The target was a DUF3892 domain-containing protein.

Target sequence: MAVRIICINKSEGYHENPHEAVSYYGWENEMTKERGRTDRVTMVKFMKEGGSAYVTDRFEKKVYCQVKKSSRGTEFLQTTSDGRLTNNLLELLECR

Starting nanobody, numbered sequentially rather than by an antibody scheme: EVQLVESGGGLVQAGGSLRLSCVASGIIGGLNSMAWYRQPPGNERDWVATIIRSLIGYADSVKGRFTVSRDNAKNTLYLQMNSLEPEDTATYYCWDLERDIWGQGTLVTVSS

Backbone model:
Amino acid sequence: MAVRIICINKSEGYHENPHEAVSYYGWENEMTKERGRTDRVTMVKFMKEGGSAYVTDRFEKKVYCQVKKSSRGTEFLQTTSDGRLTNNLLELLECR
Amino acid sequence: EVQLVESGGGLVQAGGSLRLSCVASGIIGGLNSMAWYRQPPGNERDWVATIIRSLIGYADSVKGRFTVSRDNAKNTLYLQMNSLEPEDTATYYCWDLERDIWGQGTLVTVSS
Repeated sequence: MAVRIICINKSEGYHENPHEAVSYYGWENEMTKERGRTDRVTMVKFMKEGGSAYVTDRFEKKVYCQVKKSSRGTEFLQTTSDGRLTNNLLELLECR
Repeated sequence: EVQLVESGGGLVQAGGSLRLSCVASGIIGGLNSMAWYRQPPGNERDWVATIIRSLIGYADSVKGRFTVSRDNAKNTLYLQMNSLEPEDTATYYCWDLERDIWGQGTLVTVSS
């Protein structure tokens, strides 16, 4: 069961890795279109449990997420495309 | 064969609480993707809550009042309903999204 990430929330303050600033991910169930919002730690847990998450780019193509780890040991989601890390999650609007 | 059976419905005064259970039988592989829906009298089914592995989502109308949870050891999905309102009156159904199986429902009536 996959979810589409549709928005993020960022915490205040300085972050060496901008992905560490994401406190929440807003998601949409791909099957039912119902929505939720989940903190970073729980979202990482979902991914490690075999969950799948993606962002739709401006061409409606799915760009899937992976769990990544910063130099400080913080785990977060980051998109990949053609084997390379991308920043599609950071371009999303703030969840209302 | 997997079957879902809801229980815990009944008559409750506004402001009260109920806990619904959805017990799955014949399960192999756990209850990873589950949902609660409700059908008010004379209306269509409305989404209440969804749990997908560790992800949880709620309809705006129940957020902060209802809590979904799951006990995989017991193959049971729960819905804790607090601060009930007459508008919460409905038949409540559990749904296994991956197996596409619905329970038969349990009636909740909230009186003013």

All structures and outcomes here were predicted by computer, not measured in a laboratory.

## Variant 1: R53L/G57V/E98I

In the binder's CDR2, R53 lay against target F46, E49 and G50 and hydrogen-bonded to the E49 backbone, while binder G57 and E98 only grazed the surface. The variant was a far poorer predicted binder than the start, with no reliable placement on the target. Losing arginine's reach and hydrogen bond may have contributed, though the three changes cannot be separated.

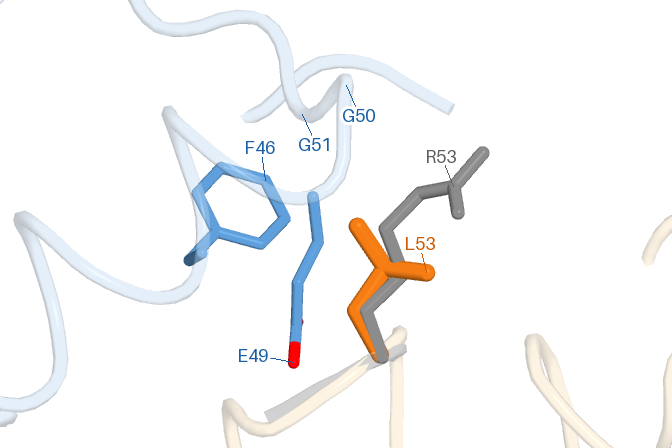
R53L overlaid on the earlier pose near target F46, E49, G50 and G51, with the old side chain gray, the new orange and target residues blue. In every panel, a dashed line is a polar contact in that particular model; the text follows the consensus of the predictions, so the two can differ.

## Variant 2: S54R/L55Q/L97Q

Binder S54 hydrogen-bonded to T42, F46 and E49 on a target helix, L55 nestled among target V3, W27, T38, M43 and F46, and L97 in CDR3 touched target M1. Replacing them was predicted to be strongly deleterious, and no dependable complex emerged. Arginine probably crowded the helix, while glutamine put an amide into a largely hydrophobic pocket.

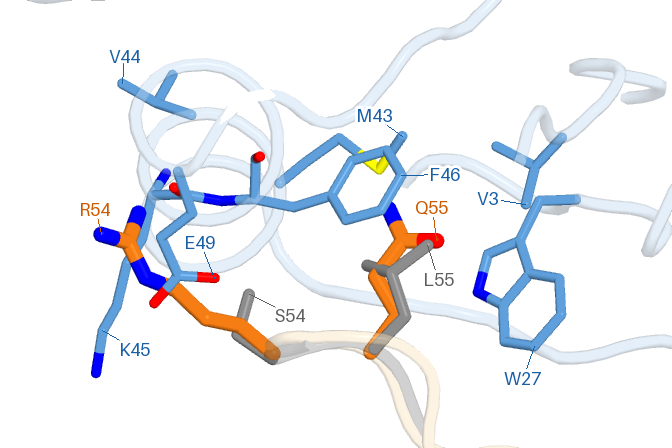
L55Q and S54R on the earlier pose, with target V3, W27, M43, F46 and E49.

## Variant 3: S33G/I52T/L55N/L97I

Binder I52 rested on target M1 and N29, L55 filled the pocket, and L97 and, faintly, S33 met target M1. This was a much poorer predicted binder, and its position was uncertain. Making both 52 and 55 smaller and more polar likely removed hydrophobic packing.

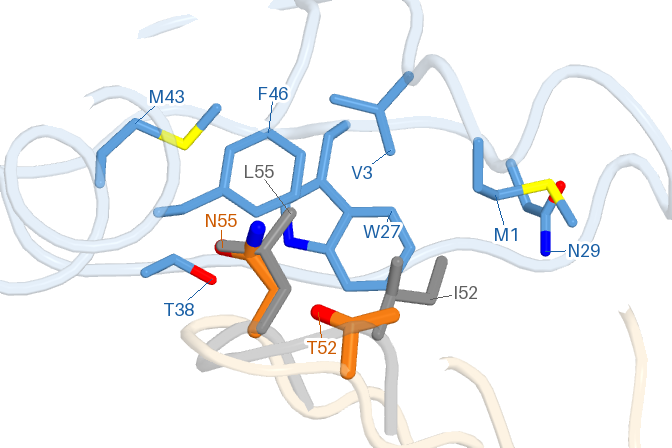
L55N and I52T on the earlier pose, with target M1, W27, N29 and F46.

## Variant 4: S54Y/L97S

Binder S54 sat against target K45, close enough to bond to the helix backbone, and L97 leaned on target M1. The pair was predicted to be highly deleterious, leaving no trustworthy contacts to inspect. A tyrosine ring may not fit where serine did, although shortening residue 97 could also have hurt.

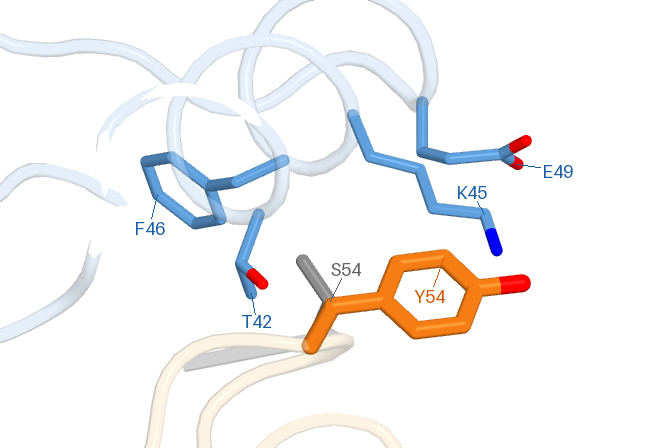
S54Y with target T42, K45, F46 and E49.

## Variant 5: I52V/R53L/I56V

Within CDR2, I52 contacted target M1 and N29, R53 lay along the end of the target helix, and I56 skimmed target W27, G36 and T38. The result was a far poorer predicted binder.

V52 no longer reached target N29, and L53 lost both target G50 and the hydrogen bond to E49. Binder S54 also lost its bonds to the target's T42 and F46 backbone, and binder W95 came away from target M31, although L97 picked up target T32. The shorter side chains seem to have altered how the whole nanobody sat.

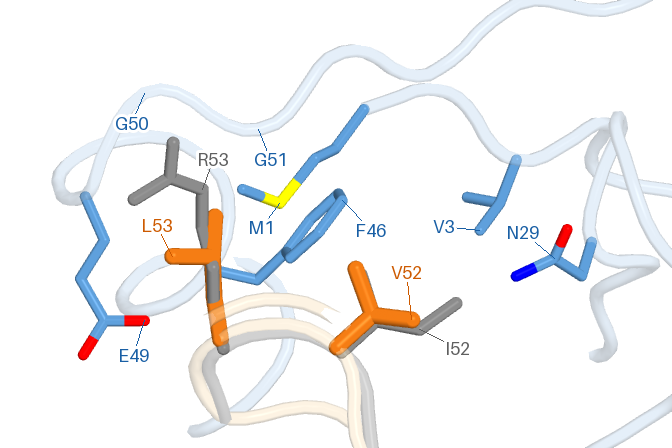
R53L and I52V with target M1, N29, F46, E49 and G50.

## Variant 6: L97N/E98R

Both CDR3 residues faced target M1, L97 firmly and E98 only marginally. The changes were predicted to be severely deleterious, and the nanobody could not be placed with confidence. Asparagine may have given up leucine's packing without replacing it, or the charge reversal at 98 may have disturbed the loop.

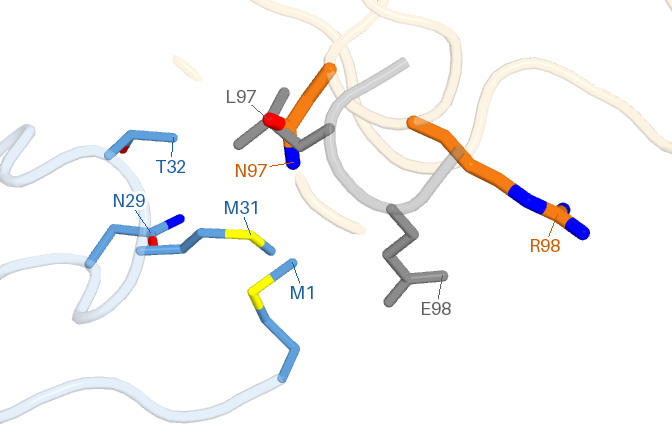
L97N and E98R with target M1, N29, M31 and T32.

## Variant 7: I52M/L55I/Y58M/L97I

Binder I52 and L97 shared target M1, L55 occupied the pocket, and Y58 brushed target R35. The variant was a much poorer predicted binder with no clear docking position. All four replacements were hydrophobic, which suggests that shape mattered too: isoleucine branches closer to the backbone than leucine and fills a pocket differently.

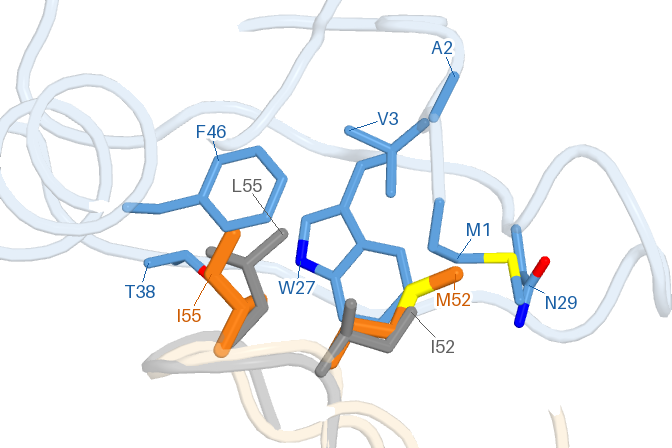
L55I and I52M on the earlier pose, with target M1, V3, W27, N29 and F46.

## Variant 8: I52W/L55R/I56Y

Binder I52 lay on target M1 and N29, with L55 in the pocket and I56 at its rim near target W27. Together the changes were predicted to be strongly deleterious, and no credible arrangement was found. Three larger side chains probably overfilled the site, with arginine also bringing charge into nonpolar surroundings.

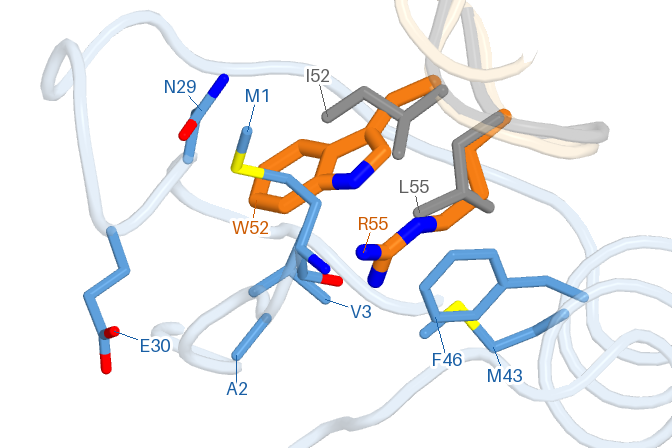
L55R and I52W on the earlier pose, with target M1, V3, N29, M43 and F46.

## Variant 9: R53S/L55I/G57N/L97P

Binder R53 and L55 both contacted target F46, G57 passed close to target W27, R35 and G36, and L97 met target M1. This was a far poorer predicted binder without a reliable pose, so the start remained the best design so far. Packing around target F46 may have suffered, and proline could have distorted CDR3.

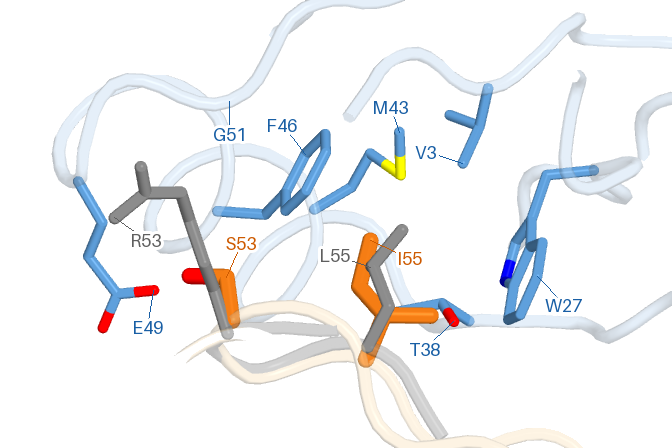
L55I and R53S on the earlier pose, with target V3, W27, M43, F46 and E49.

## Variant 10: Y58W/L97Q

Binder Y58 made glancing contact with target R35, and L97 touched only target M1. The pair was predicted to be beneficial and was carried forward.

Q97 kept target M1, added M31 and hydrogen-bonded to N29, although binder I52 lost its own contact with M1. W58 stayed as peripheral as the tyrosine had been. Glutamine looks the likelier contributor, since its methylenes can lie against methionines while its amide reaches a polar partner, but it was not tested alone.

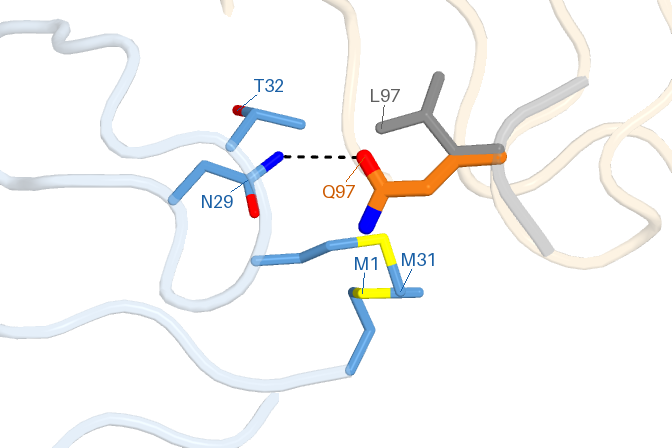
L97Q with target M1, N29, M31 and T32.

## Variant 11: R53Y/I56E/D100N

Binder R53 covered target F46, E49 and G50, I56 lightly touched target W27 and G36, and D100 had no consistent contact. The variant was a better predicted binder and became the best design so far.

Y53 gave up the backbone hydrogen bond but extended to target G51, plausibly because a flat ring lies well over glycines. E56 stayed marginal and N100 made no steady contact. Binder S33 and I52 now pressed on target M1, while S54 lost its bonds to the target's T42 and F46 backbone, so those two appear dispensable.

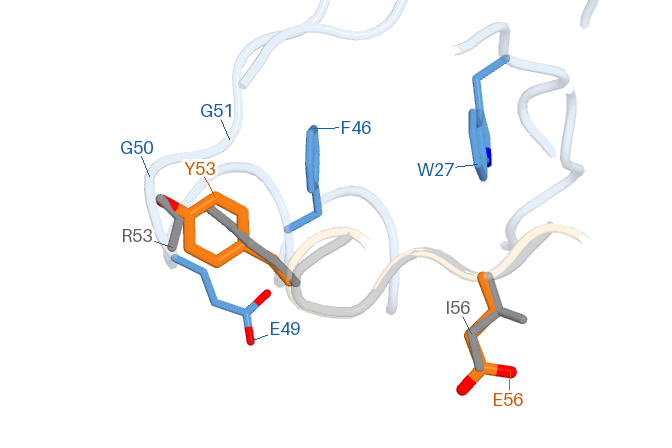
R53Y and I56E with target W27, F46, E49, G50 and G51.

## Variant 12: N32D/S33T/W58Y/E98D

In CDR1, N32 had no lasting contact and S33 rested on target M1. Binder W58 and E98 just reached target R35 and M1, respectively. The set was predicted to be beneficial, and all four changes were kept.

T33 only grazed target M1, Y58 still brushed target R35, and neither aspartate engaged the target steadily, so the contacts do not explain the gain. The return to tyrosine did suggest that tryptophan at 58 was unnecessary.

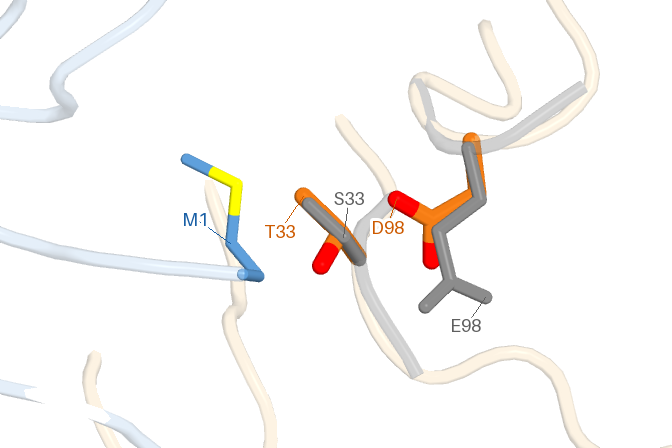
S33T and E98D with target M1.

## Variant 13: T33P/Y58T

Binder T33 and Y58 sat at the fringe, just touching target M1 and R35, respectively. This was a poorer predicted binder than variant 12 and was dropped. P33 packed more closely on target M1, but binder I52 lost target N29. Either change might have shifted CDR2 enough to outweigh the added contact.

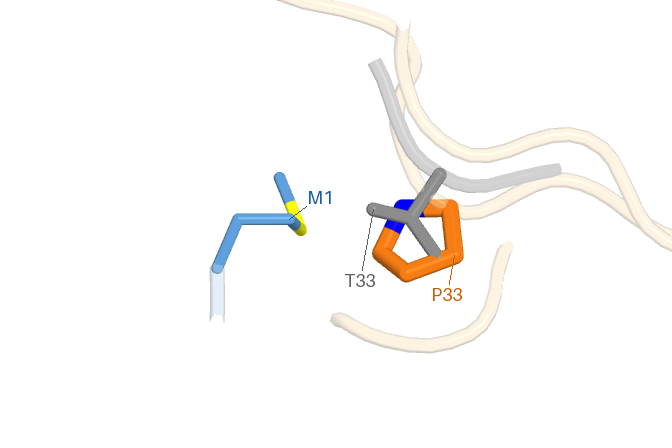
T33P with target M1.

## Variant 14: I52L/Y53W/S54E/L55P

Binder I52 by now touched target M1, W27 and N29, Y53 and S54 held the target helix, and L55 filled the pocket. Rewriting this stretch was predicted to be highly deleterious and gave no well-defined complex. Proline probably bent the loop and underfilled the pocket, while glutamate at 54 would have faced the like charge of target E49.

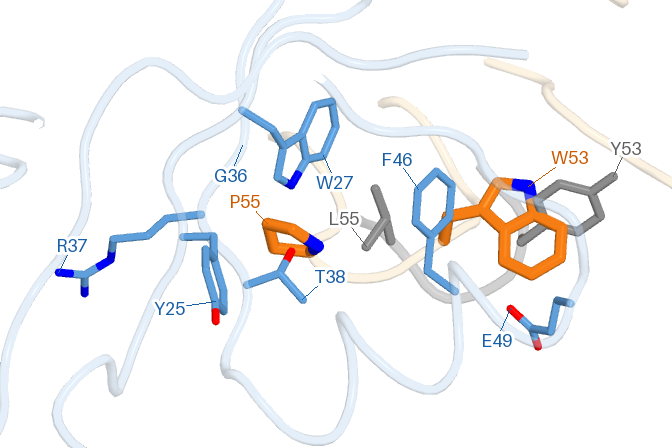
Y53W and L55P on the earlier pose, with target W27, T38, F46 and E49.

## Variant 15: T33H/I52V/L55N/E56V

Binder I52 and L55 both bore on target W27, while T33 skimmed target M1 and E56 skimmed target W27 and G36 to T38. A much poorer predicted binder resulted, its placement unresolved. As in variant 3, a smaller residue at 52 and a polar one at 55 likely weakened the hydrophobic center of the interface.

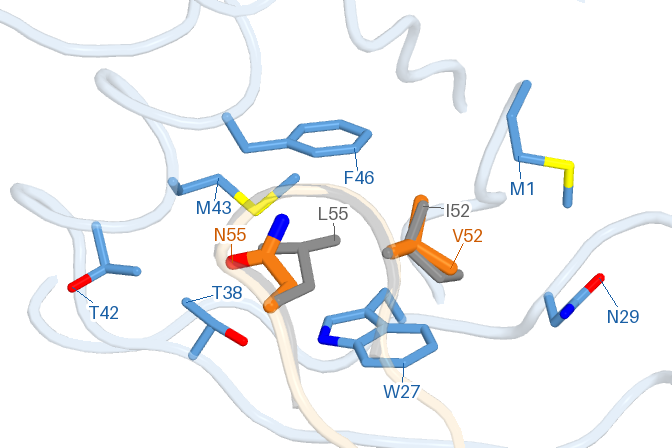
L55N and I52V on the earlier pose, with target M1, W27, N29, M43 and F46.

## Variant 16: I52Y/G57P

Binder I52 fitted against target M1, W27 and N29, and G57 lay just beside target W27, R35 and G36. The two changes were predicted to be severely deleterious, with no convincing pose. Tyrosine may have been too bulky, or proline may have ruled out a backbone conformation that glycine allowed.

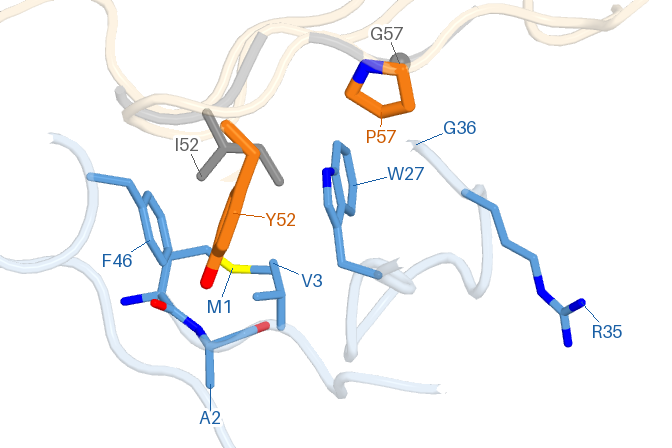
I52Y and G57P on the earlier pose, with target M1, V3, W27, R35 and G36.

## Variant 17: I28T/Y53R/E56I/Q97N

Binder Y53 covered target F46 and E49 to G51, and Q97 engaged target M1, M31 and N29. Binder E56 was peripheral, and I28 had no regular contact. The variant was a far poorer predicted binder and could not be reliably positioned.

Arginine at 53 and isoleucine at 56 had been compatible with a defined complex earlier, which casts suspicion on Q97N, one methylene shorter and perhaps unable to reach target N29. I28T and the two reversions could also have contributed.

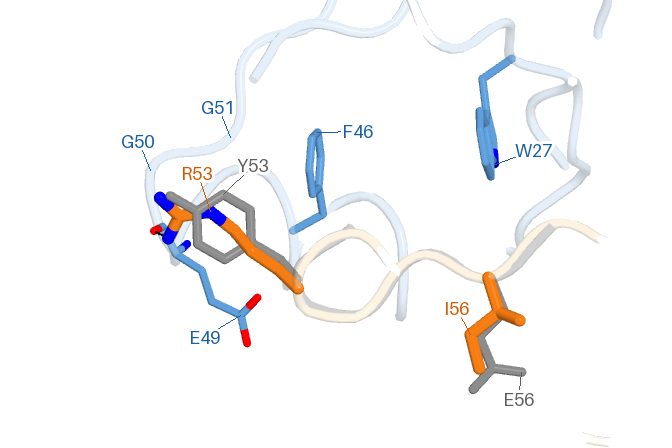
Y53R and E56I with target W27, F46, E49, G50 and G51.

## Variant 18: T33S/Y53S/S54N/E56Q

Binder Y53 lay across the end of the target helix and S54 hydrogen-bonded twice to target E49, while T33 and E56 made only light contact. The combination was predicted to be strongly deleterious, leaving the binding geometry uncertain. Serine probably could not replace the ring's surface, and asparagine may have been too large at 54.

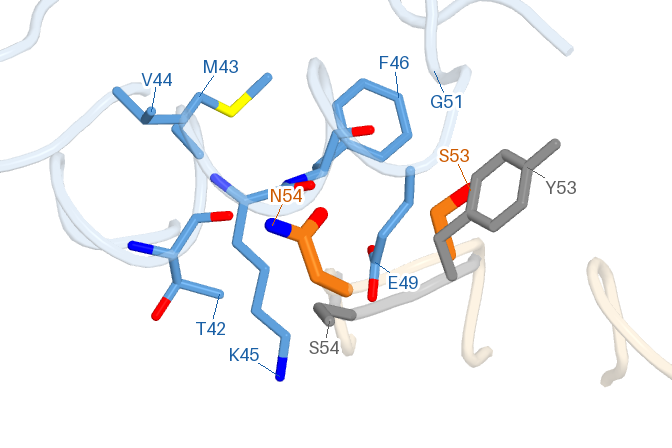
Y53S and S54N on the earlier pose, with target T42, K45, F46, E49 and G51.

## Variant 19: Y53H/W95M

Binder Y53 spanned target F46, E49, G50 and G51, and W95 in CDR3 leaned on target M31 and T32. This was a much poorer predicted binder than the best design so far.

H53 kept target F46 and E49 but lost both glycines. M95 made no stable contact, and binder Q97 lost target M31. The larger aromatic rings apparently supplied reach at two separate patches, though the cost cannot be divided between them.

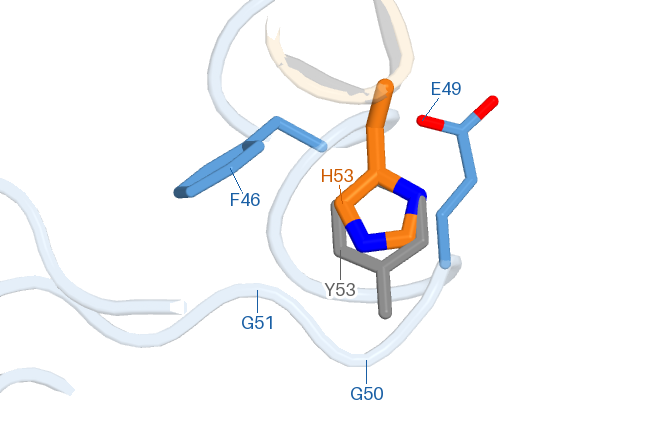
Y53H with target F46, E49, G50 and G51.

## The final design

Variant 12 was the best overall, a far better predicted binder than the start, with a confidently modelled interface. It carried N32D/S33T/R53Y/I56E/L97Q/E98D/D100N.

Final sequence: EVQLVESGGGLVQAGGSLRLSCVASGIIGGLDTMAWYRQPPGNERDWVATIIYSLEGYADSVKGRFTVSRDNAKNTLYLQMNSLEPEDTATYYCWDQDRNIWGQGTLVTVSS

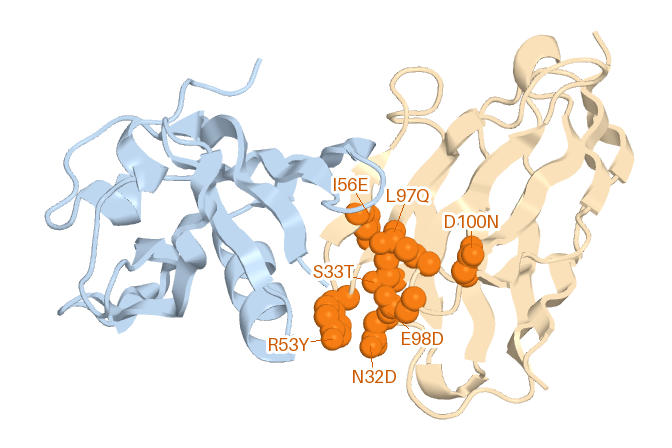
The final complex, with the target pale blue, the binder pale orange and side chains that differ from the start as orange spheres.

## What this target wants from a binder

The predictions favored a closely fitted CDR2: leucine at 55 in the pocket formed by target V3, W27, T38, M43 and F46, and isoleucine at 52 against target M1, W27 and N29. At the target helix they favored a small serine at 54, hydrogen-bonded to E49, and a tyrosine at 53 stretching from F46 to G51.

In CDR3 they favored tryptophan at 95 on target M31 and T32, and glutamine at 97, long enough to touch target M1 and M31 while bonding to N29. Framework Y37 and W47 hydrogen-bonded to target E34 but were never varied.

The predictions disfavored variants with larger residues at 54, polar or differently shaped residues at 52 or 55, smaller residues at 53 or 95, shorter ones at 97, or a replacement for glycine at 57. Peripheral binder positions 32, 33, 56, 58, 98 and 100 accepted some changes. Every variant combined several changes, so these preferences remain inferences about individual positions.